Engineer: The target is a bifunctional inhibitor/plant lipid transfer protein/seed storage helical domain-containing protein from Acorus calamus: MGLLMALIWASTTTTTIKPVSAAFSCSDAVTALSPCGPFLITTGGVSAPTAECCRGAQSLEGMATTVQDRRALCECLKQTGPSFGVDPEKARQLPPLCKLSLNIPISPDVDCASIG

The starting minibinder has 71 residues: QSELERKEEAKEIREHFKMLRDMIKEAKKNKDKKNIEIAKRWAKLALMQAEEVAELFSEEEFEEFREVLKQ

Predicted starting complex, target first:
Amino acid sequence: MGLLMALIWASTTTTTIKPVSAAFSCSDAVTALSPCGPFLITTGGVSAPTAECCRGAQSLEGMATTVQDRRALCECLKQTGPSFGVDPEKARQLPPLCKLSLNIPISPDVDCASIG
Amino acid sequence: QSELERKEEAKEIREHFKMLRDMIKEAKKNKDKKNIEIAKRWAKLALMQAEEVAELFSEEEFEEFREVLKQ
Repeated sequence: MGLLMALIWASTTTTTIKPVSAAFSCSDAVTALSPCGPFLITTGGVSAPTAECCRGAQSLEGMATTVQDRRALCECLKQTGPSFGVDPEKARQLPPLCKLSLNIPISPDVDCASIG
Repeated sequence: QSELERKEEAKEIREHFKMLRDMIKEAKKNKDKKNIEIAKRWAKLALMQAEEVAELFSEEEFEEFREVLKQ
């Protein structure tokens, strides 16, 4: 039972493909950025993202492999940012500071449909 | 993840909770209910993060973390 079921599922699904994509929840995406709170919060005293923050951001980027995934992530972060007190300027700075290869802007003015 | 990286993560979580407690203290002083709720939202995420490395925290520390969510 255990070995056979594990092999079948490993064979029929790409084991790393259960990422935060079009099937992921927005709360899972926000959870990945939890270590970034001290940097992202408007009243936070941290001037640069930590290694744990950047690892979380890179993990989230790795889950957003399609254009559809990147747009869904954009909408999630745009919707949740204000309720988490995220400073839009800090959010804009996060991708270059963590050396992300994707530019996913997190600002209230972003048109997520324009992300390619 | 190395033992050093886990210890640094635990240190960052403690510092994050300290910042959130300070944020709530200032928000209560200013009667800023919005910032109390913001801090509680982050505290919920930080608590989930702490549970992933739970062996590095005492039950007393977890009780202090949970108190932030009750604010």

Where do they meet?

Analyst: The binder's first two helices face a largely uncharged target patch that includes Val30, Ser34, Pro38, Ile41 and Phe84, with acidic Glu52 nearby. Every structure and outcome here is computed, with no experimental check.

Engineer: Take I38L+A46V. On binder helix 2, Ile38 rests against target Phe84 and Gly85, and Ala46 grazes target Ser34. Would swapping the start for this design improve predicted binding?

Analyst: No, it's a large predicted setback, with no reliable pose. Either substitution could be responsible.

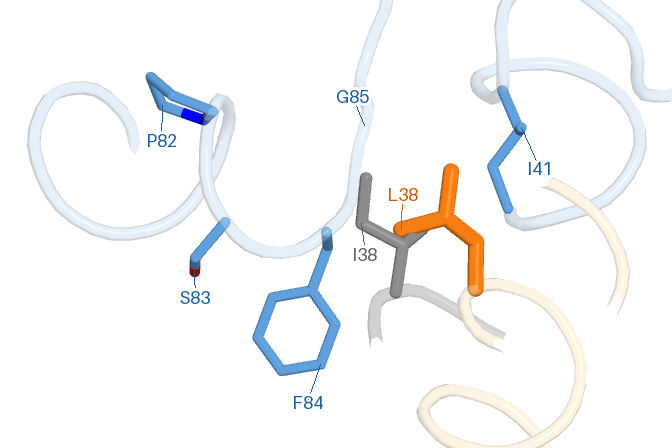
I38L near target Phe84 and Gly85, with the old side chain gray, the new one orange and target residues blue. Throughout, dashed lines are the polar contacts of just the one model drawn; some don't hold up in repeat predictions, and the text doesn't count them.

Engineer: His16, on binder helix 1, lies against target Pro38. Does H16L render the binder less effective?

Analyst: Yes, much less effective, by prediction. Leucine still touches Pro38, but a flat ring may suit the proline better.

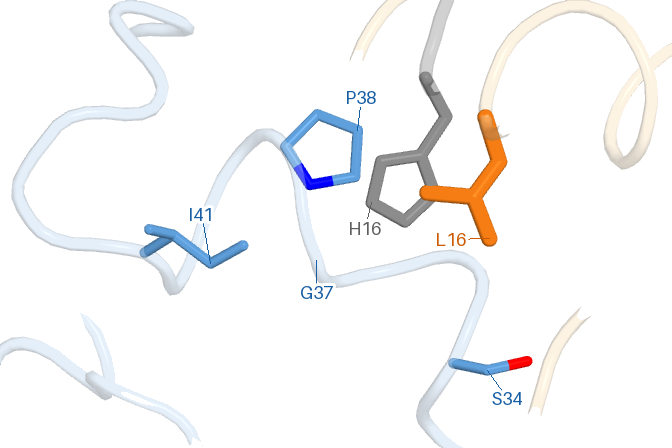
H16L beside target Gly37, Pro38 and Ile41.

Engineer: Binder Leu20, on helix 1, brushes target Ile41, while Leu45, on helix 2, contacts target Val30, Ser34 and Phe84. Would L20R+L45F lose grip?

Analyst: Yes, its predicted grip loosens greatly, and no dependable pose emerges. The added charge or the bulkier ring might be hard to accommodate.

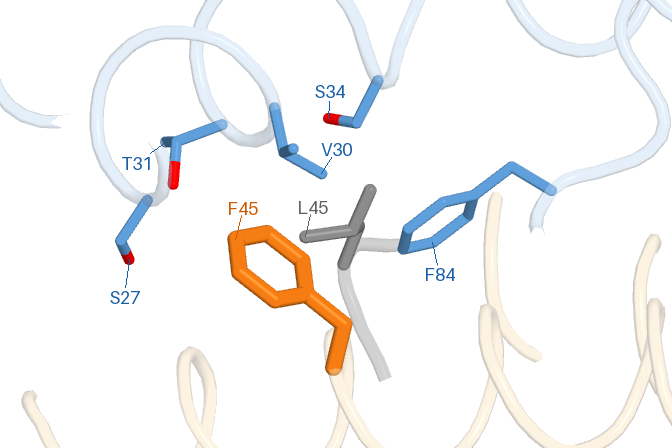
L45F near target Val30, Ser34 and Phe84.

Engineer: Binder Glu9, on helix 1, sits against target Glu52. Is binding worse or better with E9Q?

Analyst: Better, as modelled, so this becomes the running best. Glutamine keeps the contact and probably relieves repulsion between two negative charges, although binder Gln49 loses its hydrogen bond to target Ser34.

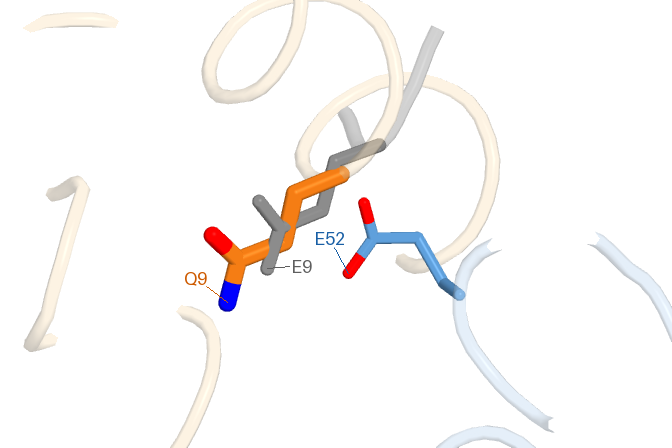
E9Q beside target Glu52.

Engineer: With I38G, at the residue touching target Phe84 and Gly85, does the binder become less sticky?

Analyst: Yes, it's predicted to be less sticky. The pose changes, leaving glycine just skimming target Thr31 and Ser34. A side chain here may help hold the binder in position.

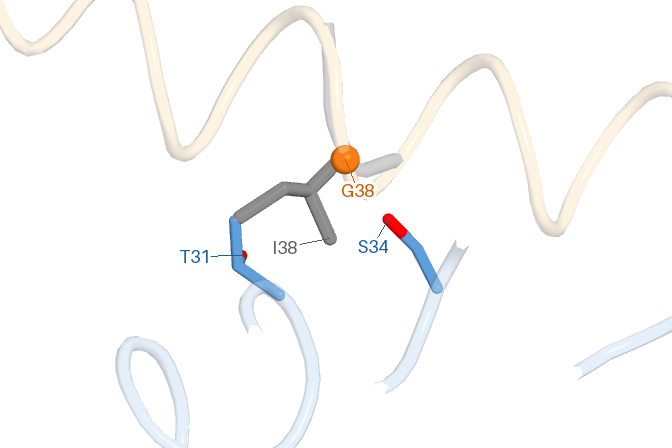
I38G near target Thr31 and Ser34, with the old binder laid onto the new pose.

Engineer: Gln49, on binder helix 2, now hydrogen-bonds to the backbone of target Thr31 and touches Ser34. Is the binder improved by Q49V?

Analyst: It appears not; predicted binding worsens sharply, with no trustworthy pose. Valine lacks glutamine's reach and polar tip, and favors helices less, any of which could matter.

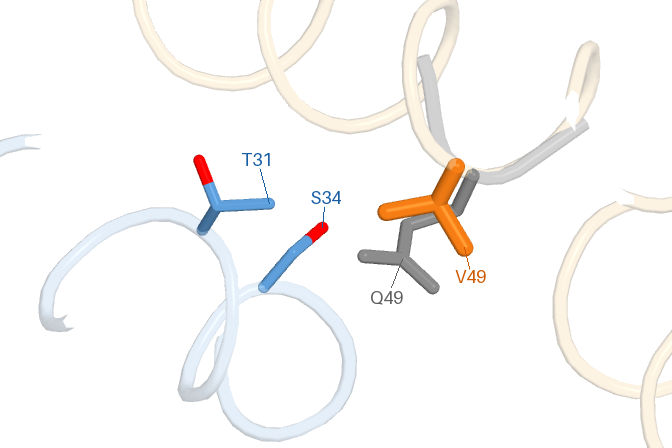
Q49V near target Thr31 and Ser34, laid onto the earlier design's pose.

Engineer: Binder Lys34, on helix 2, has no lasting target contact. Would swapping the running best for K34R improve binding?

Analyst: No, it's predicted to be a lateral change, so lysine stays. Arginine hydrogen-bonds to the backbone of target Pro82, but an exposed bond may gain little over bonding to water.

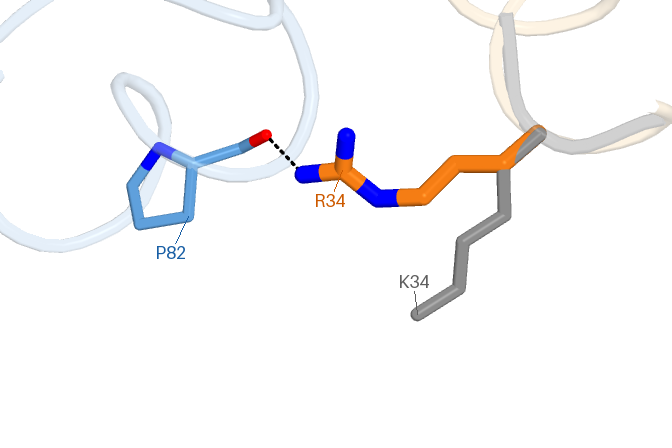
K34R beside target Pro82.

Engineer: Arg41, on binder helix 2, lies along target Ser83 and Phe84 and hydrogen-bonds to Ser83's backbone. Does R41H make the binder less effective?

Analyst: Yes, far less effective in the prediction. Histidine touches both residues but loses the bond, and binder Gln49 comes off target Ser34. Arginine's length and hydrogen-bonding tip probably both count.

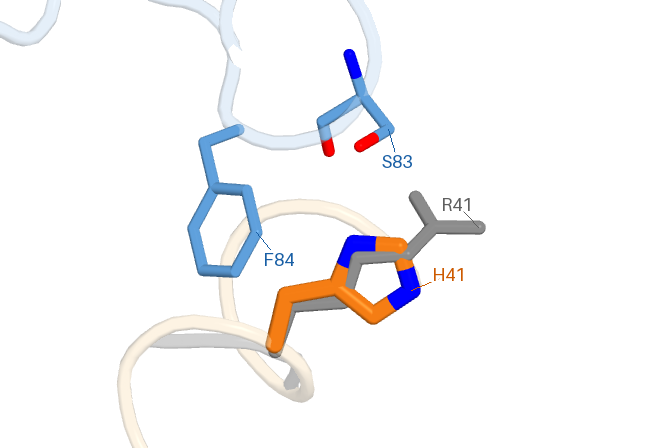
R41H beside target Ser83 and Phe84.

Engineer: Back to binder His16, against target Pro38. Would the H16W design lose grip?

Analyst: No, its grip is expected to tighten, making it the running best. Tryptophan covers target Gly37, Pro38 and Ile41. Its broad ring likely buries more nonpolar surface, outweighing binder Glu12's lost hydrogen bond to target Thr50 and lost contact with Glu52.

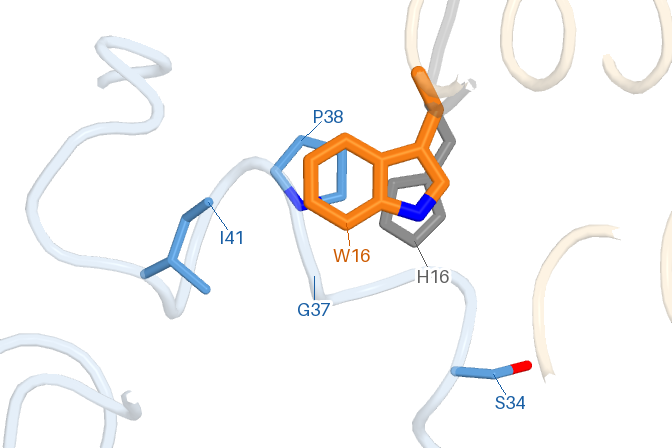
H16W beside target Gly37, Pro38 and Ile41.

Engineer: On helix 1, binder Glu3 makes no steady target contact, and Gln9 touches target Glu52. Is binding worse or better with E3L+Q9V?

Analyst: Better, by prediction, and both substitutions enter the running best. Leu3 still has no steady contact, Val9 rests on Glu52, and binder Gln1 gains a hydrogen bond to Glu52. That bond, or shedding another negative charge, may help, but neither substitution can take the credit alone.

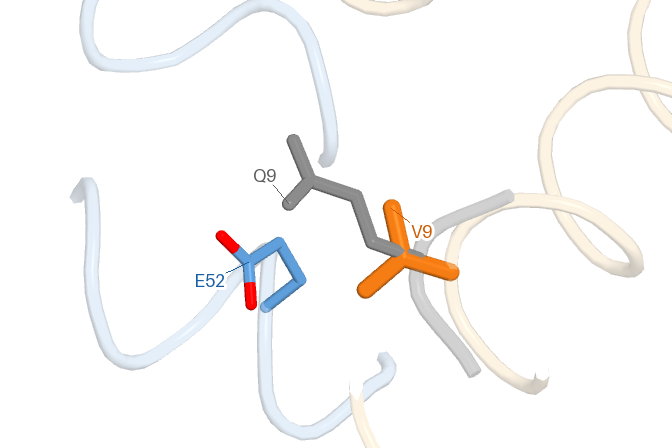
Q9V beside target Glu52.

Engineer: Binder Glu12, on helix 1, touches target Thr50, and Gln49 now meets target Ser34 and Pro35. Is the binder less sticky with E12R+Q49W?

Analyst: Yes, much less sticky, as computed. Arg12 keeps Thr50 and forms a salt bridge with target Glu52, while Trp49 touches Pro35 and Glu52 but leaves Ser34. Binder Met19 gains contact with target Gly44, and Gln1 loses its bond. Losing glutamine may be costly, as with Q49V, though the two effects can't be separated.

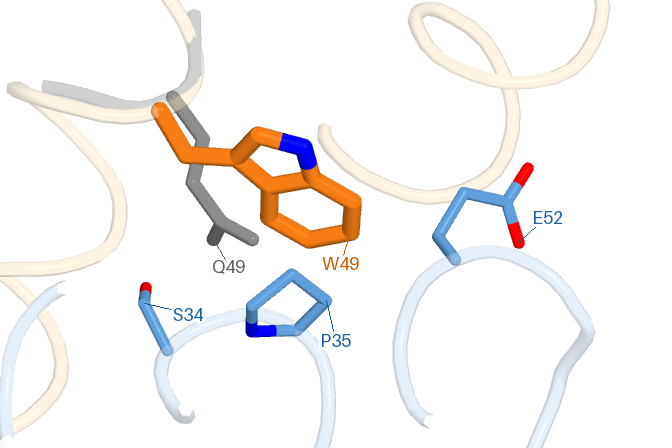
Q49W near target Ser34, Pro35 and Glu52.

Engineer: Binder Arg41 bonds to target Ser83, and Leu45 covers target Val30, Ser34 and Phe84. Is the binder improved by R41N+L45G?

Analyst: It appears not; modelled binding worsens greatly. Asn41 keeps the bond and touches Phe84, but no longer rests on Ser83, and Gly45 only grazes Ser34. Lost packing and glycine's tendency to loosen helices are plausible causes.

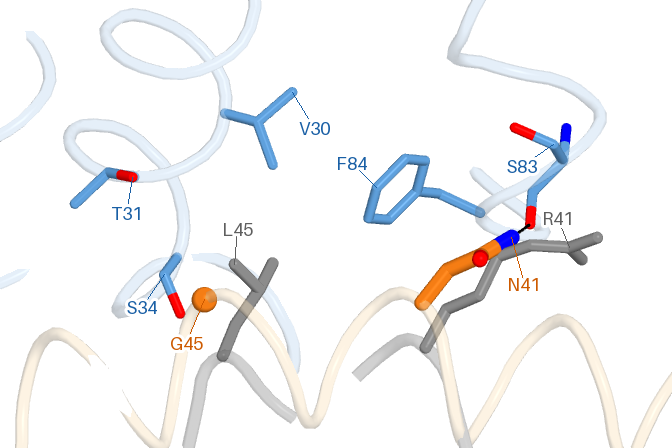
R41N+L45G near target Val30, Ser34, Ser83 and Phe84.

Engineer: Would swapping the running best for L45V alone, against those same three target residues, improve binding?

Analyst: No, it's a predicted setback. Valine touches all three, but being shorter, probably fits less snugly. Binder Glu12 regains its hydrogen bond to target Thr50, while Gln1 loses its own to Glu52.

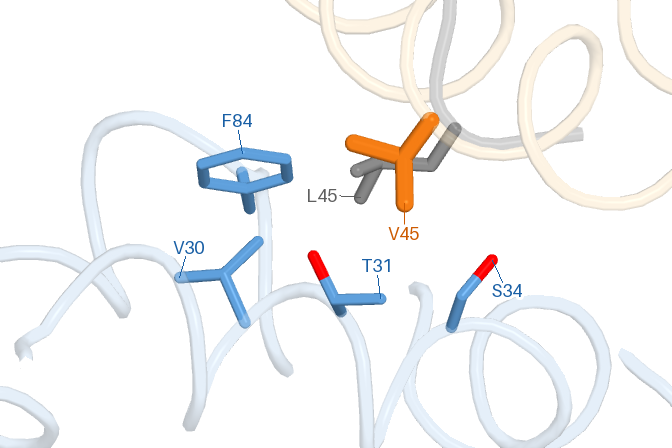
L45V beside target Val30, Ser34 and Phe84.

Engineer: Does R41T+L45A, at the two binder residues sharing target Phe84, render the binder less effective?

Analyst: Yes, the predicted loss is large. Thr41 keeps only Phe84, and Ala45 hardly reaches leucine's three partners. Binder Gln49 and the Ala46 backbone gain hydrogen bonds to target Ser34, while Gln49's packing there and Gln1's bond disappear. The new bonds apparently cannot replace the longer side chains.

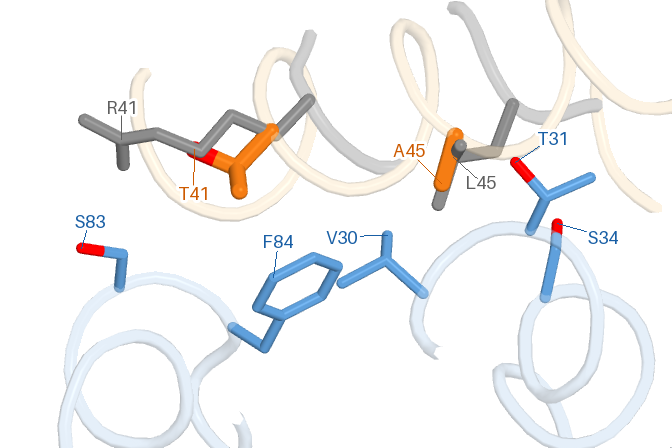
R41T+L45A near target Val30, Ser34, Ser83 and Phe84.

Engineer: Binder Ile38 still lies on target Phe84 and Gly85. Would the I38T design lose grip?

Analyst: No, its predicted grip stays about the same, and isoleucine remains. Threonine keeps Phe84, loses Gly85 and hydrogen-bonds to the backbone of target Ser83. Like isoleucine, it branches close to the backbone, which may preserve the fit.

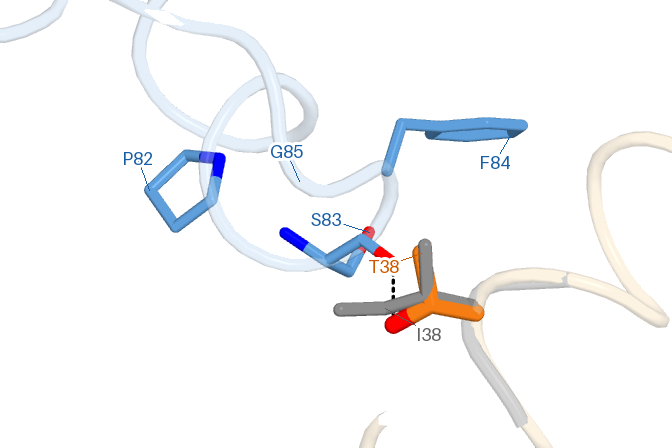
I38T beside target Ser83, Phe84 and Gly85.

Engineer: Binder Met19, on helix 1, lightly touches target Pro38, Ile41, Gly44 and Gly45, and Leu45 has its usual three partners. Is binding worse or better with M19N+L45K?

Analyst: Worse, as predicted. Asn19 hydrogen-bonds to the backbones of target Thr43 and Gly44. Lys45 keeps leucine's contacts and bonds to target Thr31. Pulling these polar groups out of water may cost more than the bonds repay, though either substitution could dominate.

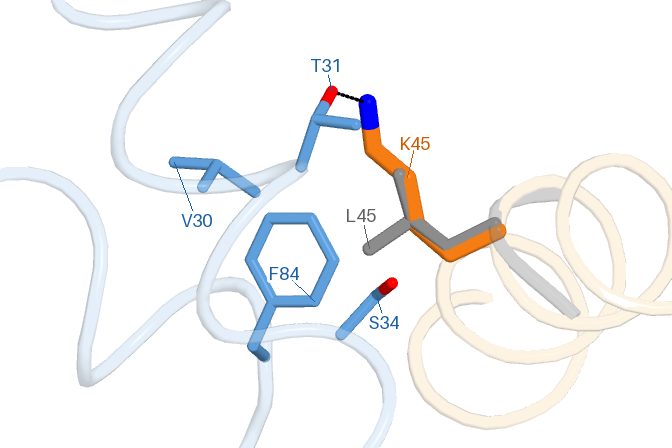
L45K beside target Val30, Thr31, Ser34 and Phe84.

Engineer: With I38F, again at the contact with target Phe84 and Gly85, does the binder become less sticky?

Analyst: Yes, far less sticky in the prediction, with no convincing pose. The ring is perhaps too large for this spot.

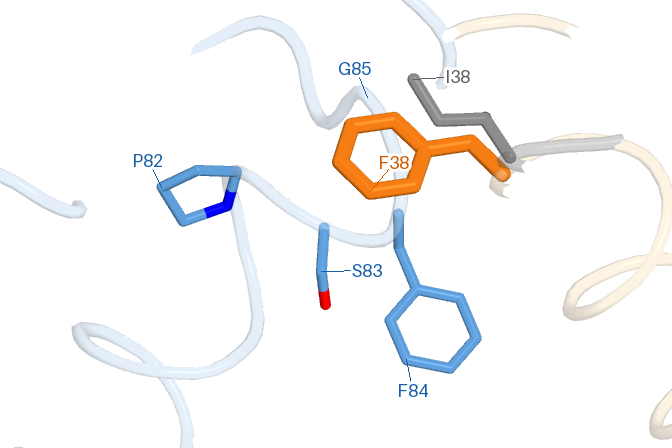
I38F near target Phe84 and Gly85, laid onto the earlier design's pose.

Engineer: Which design is best overall?

Analyst: The one carrying E3L+E9V+H16W, predicted to bind far better than the start, through a confidently modelled interface: QSLLERKEVAKEIREWFKMLRDMIKEAKKNKDKKNIEIAKRWAKLALMQAEEVAELFSEEEFEEFREVLKQ

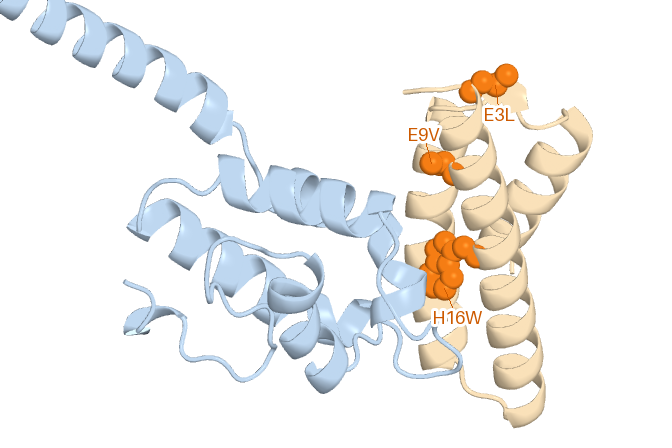
The final complex, with the target pale blue, the binder pale orange and side chains that differ from the start as orange spheres.

Engineer: So what does this target want from a binder?

Analyst: On binder helix 1, the predictions favor a broad aromatic ring at 16, over target Gly37, Pro38 and Ile41, and an uncharged residue at 9, beside target Glu52.

On helix 2, they favor isoleucine or threonine at 38 and arginine at 41, around target Ser83 and Phe84, plus leucine at 45, against Val30, Ser34 and Phe84, and glutamine at 49, by Ser34 and Pro35. Binder Trp42 spans target Ser34, Gly37, Ile41 and Phe84 and bonds to Phe84's backbone, so it looks central, though no design varies it.

They argue against glutamate at 9, leucine at 16, glycine or phenylalanine at 38, valine at 49, shortening 41 or 45, and giving up close packing for extra polar contacts.